Side-chain replacements in a nanobody against a GNAT family N-acetyltransferase

Target, a GNAT family N-acetyltransferase from Rhodanobacteraceae: MTGPADKGLEAADRAGLEAAHVRLLAEARYRASIYLPVMEPGVLDSDAALAELRRLATSGRHARIRILTHDANRAHREGHRLLALVQRLPTAVAIRVPTDETHLHYPSAFTTADDAGAYLFRPVFSRFEAEGSLDAPGQTSRLLAYFDEVWERSEAAWEIRPLGI

Starting binder, a nanobody (VHH): QVQLQESGGGSVQPGGSLTLSCAASGYIISTGSTGWFRQAPGKENEGVAAIDPLLKITTYADSVKGRFTISRDNAKDTVYLRMNSLKPEDTAIYYCASLFISRKSYGVESYWGQGTQVTVSS

Computed backbone of the complex, before any changes:
């Protein structure tokens, strides 16, 4: 990031995608909404990204991280590191799986920070390329509207149980 | 079944313009991502542009940014690639592809058109 006015996010490879996620999540004050059709290794599972998510999840009683994925059983079997947050912090971190067949075909991934202003979008076109902004309320609101539509027609992933006591 | 048909290819001089069309059937294009790819002689297939029709977010390869524009018409189930300021290095077979997550395997699946030739030469 160069200069105070540089609000753009871009990624062209795995390291860049991690850096863009960390930049985005560092701006998050109370909410993150994460749409990952496939929770693949190397995406949102770095130490730096998880530290920002943990900071957010423990930042206050209203903190909320919402995760949508199309196959929670696969994510669980493959050991994606986001699942540790879901299991350890279930009041702040929730994961759901869409039930609507149209939603289950959507191929792109995105993350938003807070209710307006910041997003990162990964088209299916490229595995690690992404575009976003730390200050784009129109695009962020559009992504959140879709996220919320899918979220309301999704079920909790029963295989990802909180670490019980 | 998804079926994709490209059209609009042809020969132009450097600096010219062409618009490619990708007509789709059997798939709700409003919920999927559609992209343009190209393969020049002796080169690997490369991504050119893609559009997410629900979110109207577009992406471009660096080599075509500012010259190419992808758009879609949901009423016609058609995606367009407007190519301006064409260069000889844009010569290739251009393919459209529809990309989606399979409900059964949860992997990315793709359907490809047959391709349309674009030739840019003096």
């Amino acid at each position: 990031m160069t200069g105070p006015a540089d609000k753009g996010l871009e990624a062209a490879d795995r390291a860049g995608l991690e850096a863009a996620h960390v930049r985005l999540l560092a701006e998050a004050r109370y909410r993150a909404s994460i749409y990952l059709p496939v929770m693949e290794p190397g995406v949102l599972d770095s130490d730096a990204a998880l530290a920002e998510l943990r900071r957010l999840a423990t930042s206050g009683r209203h903190a909320r991280i919402r995760i949508l994925t199309h196959d929670a059983n696969r994510a669980h079997r493959e050991g994606h590191r986001l699942l540790a947050l879901v299991q350890r912090l279930p009041t702040a971190v929730a994961i759901r799986v869409p039930t609507d067949e149209t939603h289950l075909h959507y191929p792109s991934a995105f993350t938003t920070a807070d209710d307006a202003g910041a997003y990162l979008f990964r088209p299916v076109f490229s595995r690690f390329e992404a575009e976003g902004s730390l200050d784009a309320p129109g695009q962020t609101s559009r992504l959140l509207a879709y996220f919320d539509e899918v979220w309301e027609r999704s079920e909790a992933a029963w295989e990802i149980r909180p670490l019980g006591i | 079944q998804v079926q994709l048909q490209e059209s609009g290819g042809g020969s132009v001089q450097p600096g010219g313009s062409l618009t490619l069309s990708c007509a789709a059937s059997g798939y709700i294009i409003s919920t999927g991502s559609t992209g343009w790819f190209r393969q020049a002689p002796g080169k690997e297939n490369e991504g050119v542009a893609a559009i997410d029709p629900l979110l109207k977010i577009t992406t471009y390869a660096d080599s075509v940014k500012g010259r190419f524009t992808i758009s879609r018409d949901n009423a016609k189930d058609t995606v367009y690639l407007r190519m301006n300021s064409l260069k000889p290095e844009d010569t290739a077979i251009y393919y459209c592809a529809s990309l989606f997550i399979s409900r059964k395997s949860y992997g990315v699946e793709s359907y490809w058109g047959q391709g349309t030739q674009v030739t840019v030469s003096s």

The site on the target spanned helices (including Thr102 to His105, Gln139, Arg142, Leu143 and Tyr146), strands (including Phe110 and Phe121) and loops (including Pro37, Val38, His70, Tyr106 to Ser108, Pro123 and Val124). Residues are numbered sequentially along each chain, not by an antibody scheme. All structures and binding outcomes here were computed, and none was measured. At each step, a script made replacements in the template, meaning the best design up to that point.

Step 1. With L54A/Y106G introduced, the predicted affinity of the binder for the target rose sharply. The starting design had no reliable pose, whereas this variant docked with Ala54, in CDR2, against target Tyr106, Phe110 and Tyr146. Gly106, in CDR3, only grazed target Phe125. A methyl group may fit among those three rings more easily than a leucine, but removing the bulky CDR3 tyrosine could also have mattered. The variant became the template.

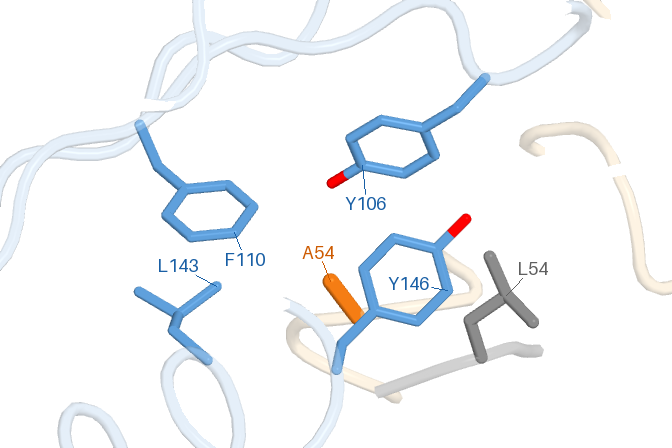
L54A near target Tyr106, Phe110 and Tyr146, with the earlier binder overlaid on the new pose, the old side chain gray, the new one orange and target residues blue. Here and below, any dashes link polar atoms that lie close in one sampled model; the discussion ignores those that don't recur across predictions.

Step 2. Carrying T31N/L55I, the design was predicted to be a weaker binder than the template. In CDR1, Asn31 lay against target Thr102, as threonine had. In CDR2, Ile55 kept the leucine's packing with target Phe121, Gln139 and Leu143 but lacked its backbone hydrogen bond to Arg142. Binder Thr58 also left target Phe121, and binder Val108 left target Pro107, suggesting a looser fit overall. Neither replacement was kept.

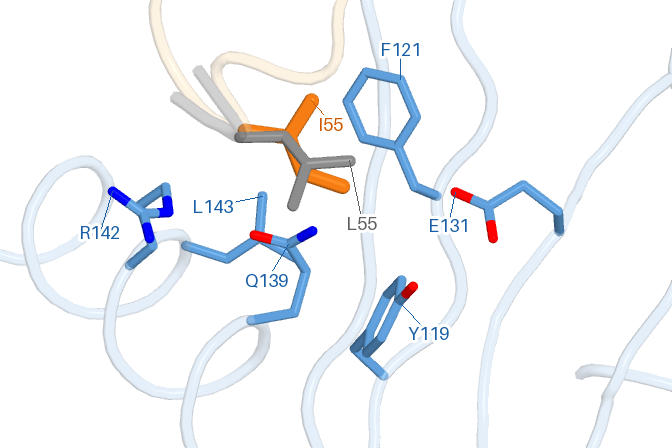
L55I with target Phe121, Gln139, Arg142 and Leu143.

Step 3. The S33N/R103G variant bound the target far worse in the prediction. Binder Arg103, in CDR3, had formed a salt bridge with target Glu101 and rested against Leu104 and His105, while glycine merely brushed His105. Position 33, in CDR1, made only glancing contact before and after. Binder Pro53, Ala54 and Thr58 also lost packing against target aromatic rings. Removal of the long, charged side chain was a plausible cause, though it was not tested alone. The template stood.

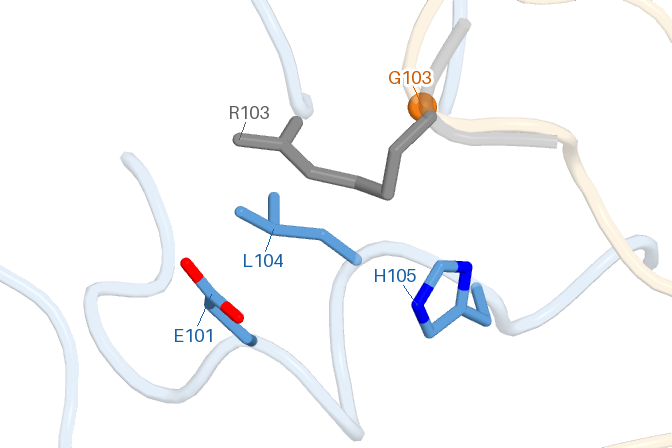
R103G with target Glu101, Leu104 and His105.

Step 4. With I101S/V108A introduced, the computed affinity fell steeply, and the binder could no longer be placed reliably. Both replacements shortened hydrophobic CDR3 side chains. Ile101 had nestled among target Pro37, His105, Tyr106, Pro107 and Phe125, pairing its backbone with that of His105. Binder Val108 had covered target Pro107, Val124 and Phe125. Together, serine and alanine probably buried too little of this surface, and both were dropped.

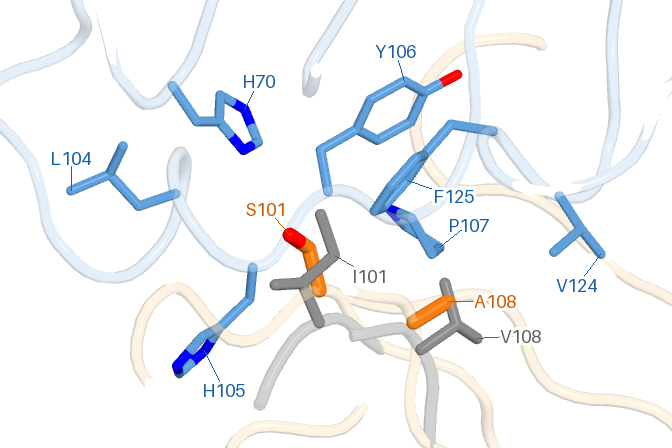
I101S/V108A with target His105, Tyr106, Pro107, Val124 and Phe125.

Step 5. Carrying L55S/L99Y, the design was probably a much weaker binder than the template, and no dependable pose was computed. Serine could hardly reproduce the nonpolar contact of binder Leu55 with target Phe121 and Leu143. Leu99, in CDR3, had only skimmed target Pro107 and Val124, but a tyrosine there might have crowded the loop. Either replacement could have been responsible, and neither was retained.

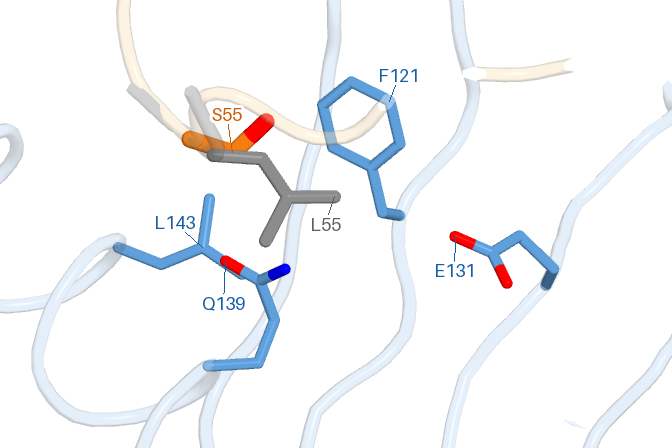
L55S with target Phe121, Glu131, Gln139 and Leu143.

Step 6. The D52S/L99Y variant was predicted to bind far worse, with no settled pose. Asp52, in CDR2, had hydrogen-bonded to target Tyr106 and Ser108 and lain against Phe121. The shorter serine may have been unable to reach both partners. Binder Tyr99 was shared with step 5, which made it a suspect without isolating its effect. The template was unchanged.

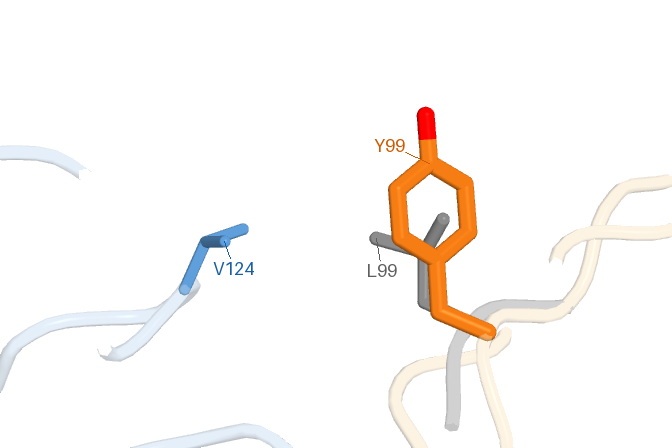
L99Y near target Val124, with the variant overlaid on the template's pose.

Step 7. With S33K/I101V introduced, the modelled affinity fell a long way, and the binder took a different pose. Val101 met target Tyr106, Pro107 and Phe121, without the hydrogen bonds that Ile101 had made to target His105. Binder Lys33 grazed that histidine, where serine had grazed target Pro107. A long, charged side chain at a formerly small position, a shorter one at 101, or both may have displaced the binder. The pair was discarded.

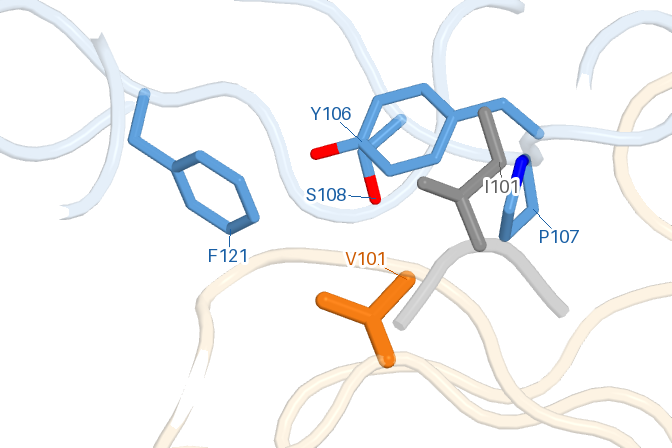
I101V with target Tyr106, Pro107, Ser108 and Phe121, the earlier binder overlaid on the new pose.

Step 8. Carrying P53K/R103Y, the design was expected to be a much weaker binder than the template, and it had no trustworthy pose. Pro53, in CDR2, had sat against target Tyr106 and Tyr146, and aromatic faces generally suit a compact proline ring. Lysine brought flexibility and charge to that spot, while tyrosine at binder position 103 could not maintain the salt bridge to target Glu101. The template stayed as it was.

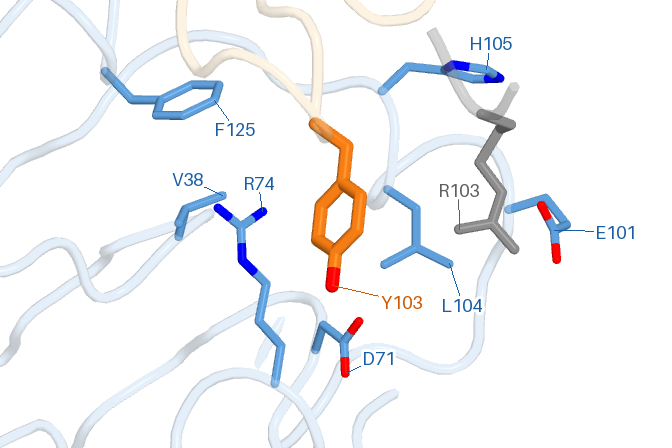
R103Y near target Glu101, Leu104 and His105, with the variant overlaid on the template's pose.

Step 9. The S33A/L55G variant bound far worse in the model and could not be positioned with confidence. Binder Ser33 had scarcely reached target Pro107, whereas Leu55 had pressed against target Phe121, Gln139 and Leu143. Loss of the leucine seemed the likelier cause, in line with step 5, although both tests included another replacement. Nothing was carried forward.

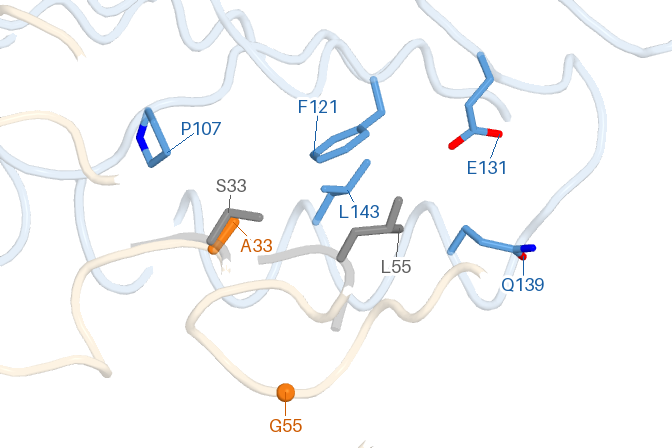
S33A/L55G near target Pro107, Phe121, Gln139 and Leu143, with the variant overlaid on the template's pose.

Step 10. With P53N/A54V introduced, the predicted affinity held about steady. The pose shifted, leaving Asn53 without a lasting contact and Val54 against target Tyr106 and Tyr146 but away from Phe110. Binder Leu55 picked up target Phe110 and Tyr146, and binder Ala50 reached target Phe125, while contacts with target Gln139 and Arg142 were lost. The gains and losses apparently cancelled, and the template kept Pro53 and Ala54.

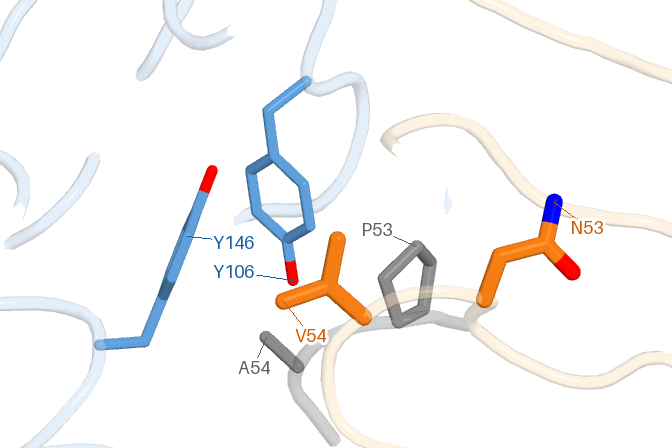
P53N/A54V with target Tyr106 and Tyr146, the earlier binder overlaid on the new pose.

Step 11. Carrying I101Y/V108I, the design was predicted to be a stronger binder than the template. Tyr101 preserved the backbone pairing with target His105 and the contact with Pro37, and it reached target Val38 and His70 in place of Tyr106, Pro107 and Phe125. Ile108 stayed on target Pro107 and Val124 but left Phe125. Binder Thr31 gained packing and a hydrogen bond with target His105, although binder Arg103 left that histidine and Leu55 lost its bond to target Arg142. The larger side chains may have seated CDR3 better, but their contributions could not be separated. This variant became the template.

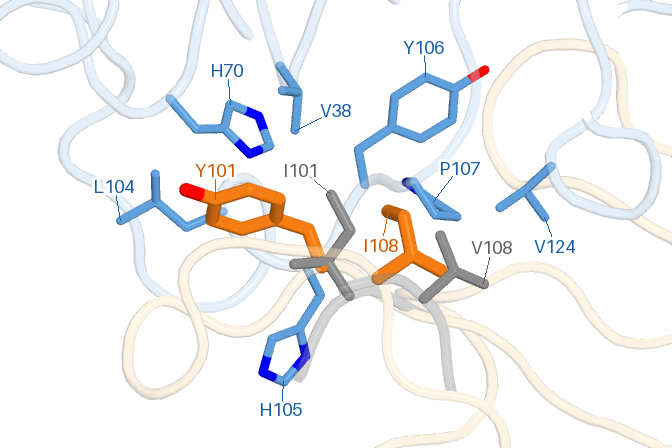
I101Y/V108I with target Val38, His70, His105, Pro107 and Val124.

Step 12. The A50P/L99E variant was computed to bind far worse. In the new template, Ala50 of CDR2 rested on target Phe125, a contact that proline did not sustain. Glu99 lay against target Val124 and Phe125 just as leucine had, but put a carboxylate beside nonpolar side chains. The cost of stripping water from that charge, or backbone strain from proline, could explain the result. Both were rejected.

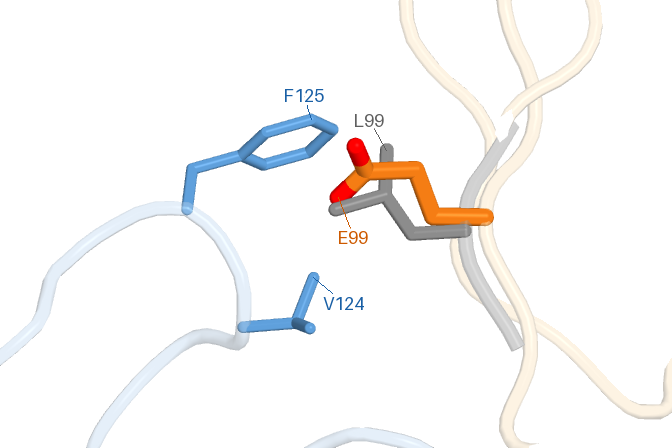
L99E with target Val124 and Phe125.

Step 13. With L55R/Y101L introduced, the expected affinity dropped sharply, and no reliable pose remained. Arginine placed a charge where binder Leu55 had met hydrophobic target Phe121 and Leu143. Leucine at 101 may have lacked the tyrosine's reach toward target Val38 and His70. Since the similar isoleucine had supported a pose there, suspicion fell more on the arginine. The template was retained.

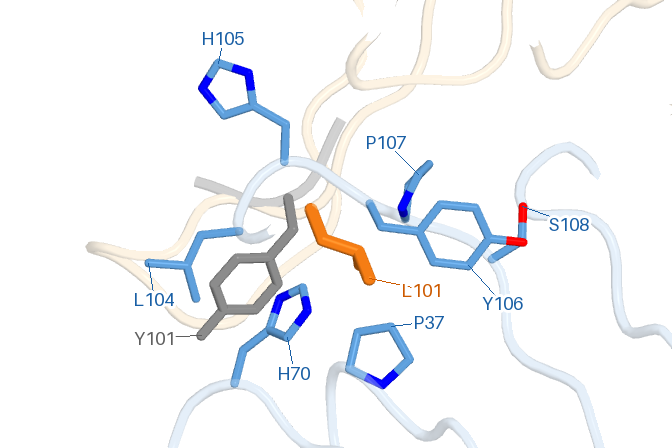
Y101L near target Pro37, His70 and His105, with the variant overlaid on the template's pose.

Step 14. Carrying D52T/R103T, the design was modelled as a much weaker binder, with no convincing pose. The replacements removed both the binder carboxylate that had bonded to target Tyr106 and Ser108 and the arginine that had paired with target Glu101. Threonine, neutral and branched close to the backbone, was probably a poor substitute in at least one role. Neither was adopted.

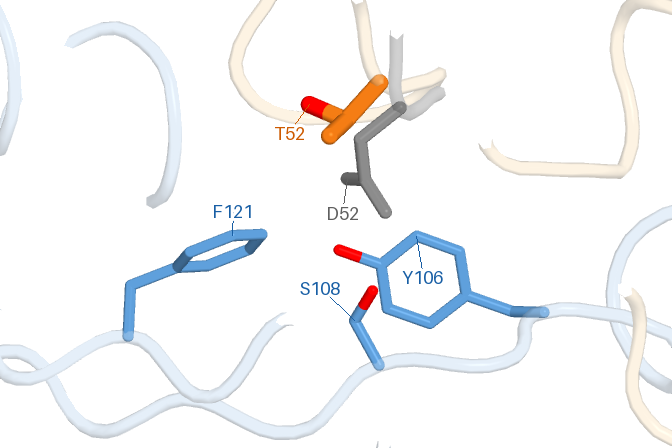
D52T with target Tyr106, Ser108 and Phe121.

Step 15. The Y101D/I108L variant bound worse, according to the prediction. Asp101 kept the backbone pairing with target His105 and hydrogen-bonded to His70, but gave up the ring's packing on Pro37 and Val38. Binder Thr31 lost its hydrogen bond to target His105. Leu108 added contacts with target Phe125 and Ser126, and binder Leu99 reached target Pro107, apparently without making up the difference. The template stood.

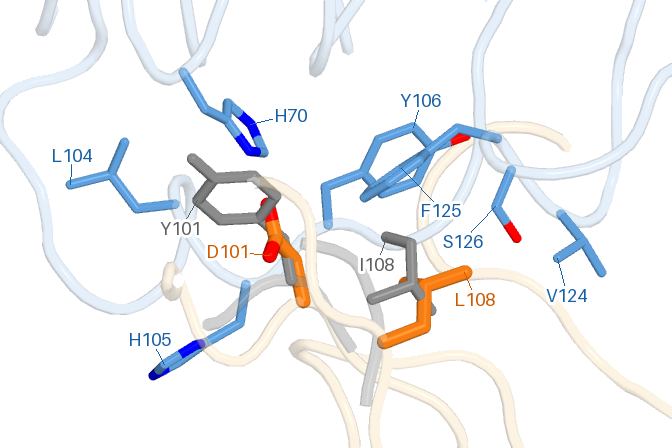
Y101D/I108L with target His70, His105, Val124, Phe125 and Ser126.

Step 16. With D52E/Y101S introduced, the predicted affinity fell. The longer Glu52 still bonded to target Tyr106 but missed Ser108. Ser101 behaved much like the aspartate before it, bonding to target His70 and the His105 backbone while leaving Pro37 and Val38. Binder Thr31 again lost its bond to target His105, though binder Arg103 gained one to the backbone of target His70. Hydrogen bonding at 101 seemed not to compensate for the missing ring, and the variant was set aside.

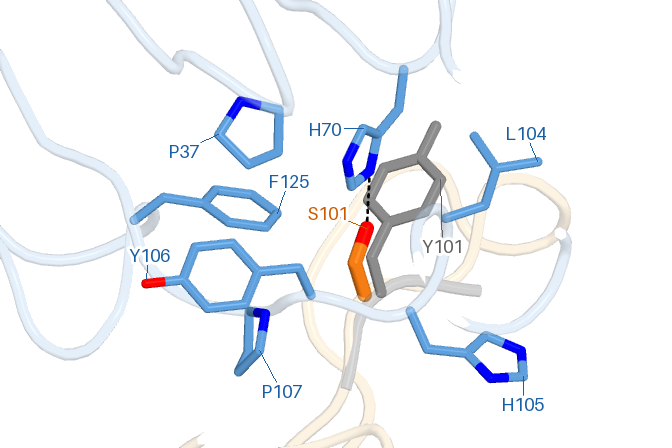
Y101S with target Pro37, His70, His105 and Phe125.

Step 17. Carrying G35P/D52S, the design was predicted to be a far weaker binder than the template. The pose shifted, and Ser52 met target Pro123 and Glu131 instead of Tyr106, Ser108 and Phe121. In CDR1, Pro35 lost the glycine's faint contact with target Phe125, and Thr31 came away from target Thr102 and His105. Binder Pro53 gained contact with target Phe121. Loss of the aspartate's hydrogen bonds or distortion by the new proline may have moved the binder. The template was unchanged.

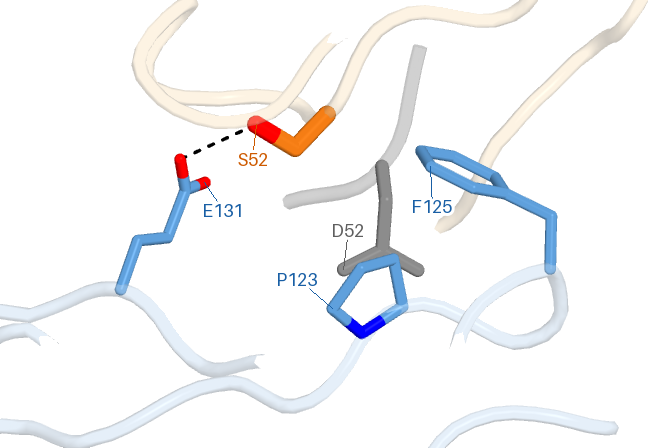
D52S with target Pro123, Phe125 and Glu131, the earlier binder overlaid on the new pose.

Step 18. The T31N/L55I variant bound the target better in the prediction and became the template. Asn31 exchanged the threonine's hydrogen bond to target His105 for bonds to Thr102 and Tyr146, and it also lay against target His103. Binder Ile29 and Ser30 now engaged target His105, through packing and a backbone hydrogen bond respectively. Ile55 held target Phe121 and Leu143 and added Gln139. The same pair had been unfavorable in step 2, when the template differed only at positions 101 and 108. Binder Tyr101 and Ile108 may therefore have positioned CDR1 so that the asparagine's amide could find its partners.

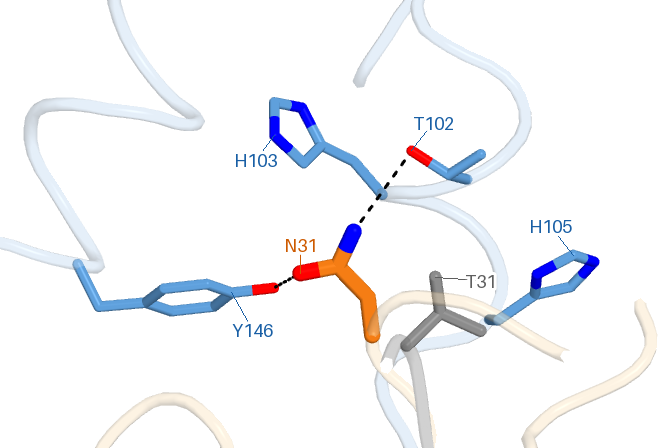
T31N with target Thr102, His103, His105 and Tyr146.

The best design overall came from step 18. It carried T31N/L54A/L55I/I101Y/Y106G/V108I, had a confidently modelled interface, and was predicted to bind far better than the starting nanobody.

Final binder: QVQLQESGGGSVQPGGSLTLSCAASGYIISNGSTGWFRQAPGKENEGVAAIDPAIKITTYADSVKGRFTISRDNAKDTVYLRMNSLKPEDTAIYYCASLFYSRKSGGIESYWGQGTQVTVSS

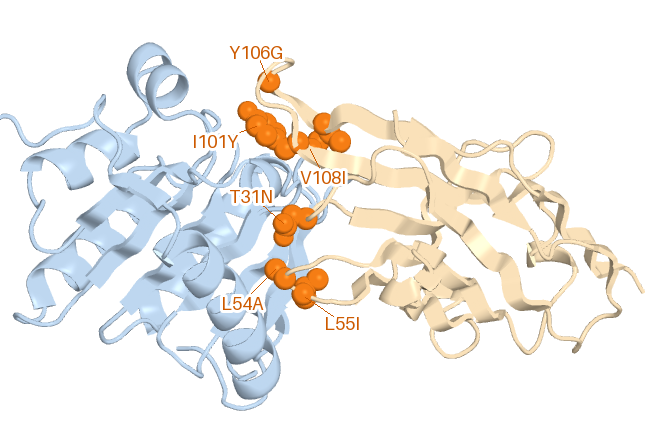
The whole final complex, with the target pale blue, the binder pale orange and the side chains that differ from the start as orange spheres.

Against this target, the predictions favor a compact, largely nonpolar CDR2 tip beside a polar anchor. Binder Pro53 and Ala54 fit the aromatic patch of target Tyr106, Phe110 and Tyr146, although asparagine and valine together were tolerated. Position 55 suits leucine or isoleucine against target Phe121 and Leu143. Position 52 suits aspartate, the only residue tried there that bonded to both target Tyr106 and Ser108.

In CDR3, they favor tyrosine at 101, with its backbone paired to target His105 and its ring against Val38 and His70, and aliphatic side chains at 99 and 108 around target Val124. They also favor arginine at 103, which paired with target Glu101 in earlier templates and with the His70 backbone in the final one. Binder Gly106 ended with a backbone hydrogen bond to target Arg74. In CDR1, Asn31 linked target Thr102 and Tyr146, but it helped, along with Ile55, only after binder Tyr101 and Ile108 were in place.

The predictions argue against glycine, serine or arginine at binder position 55, small polar residues at 101, tyrosine or glutamate at 99, larger residues at 33, proline at 35 or 50, and loss of Asp52 or Arg103. Because replacements always came in pairs, each of these single-position preferences remains an inference.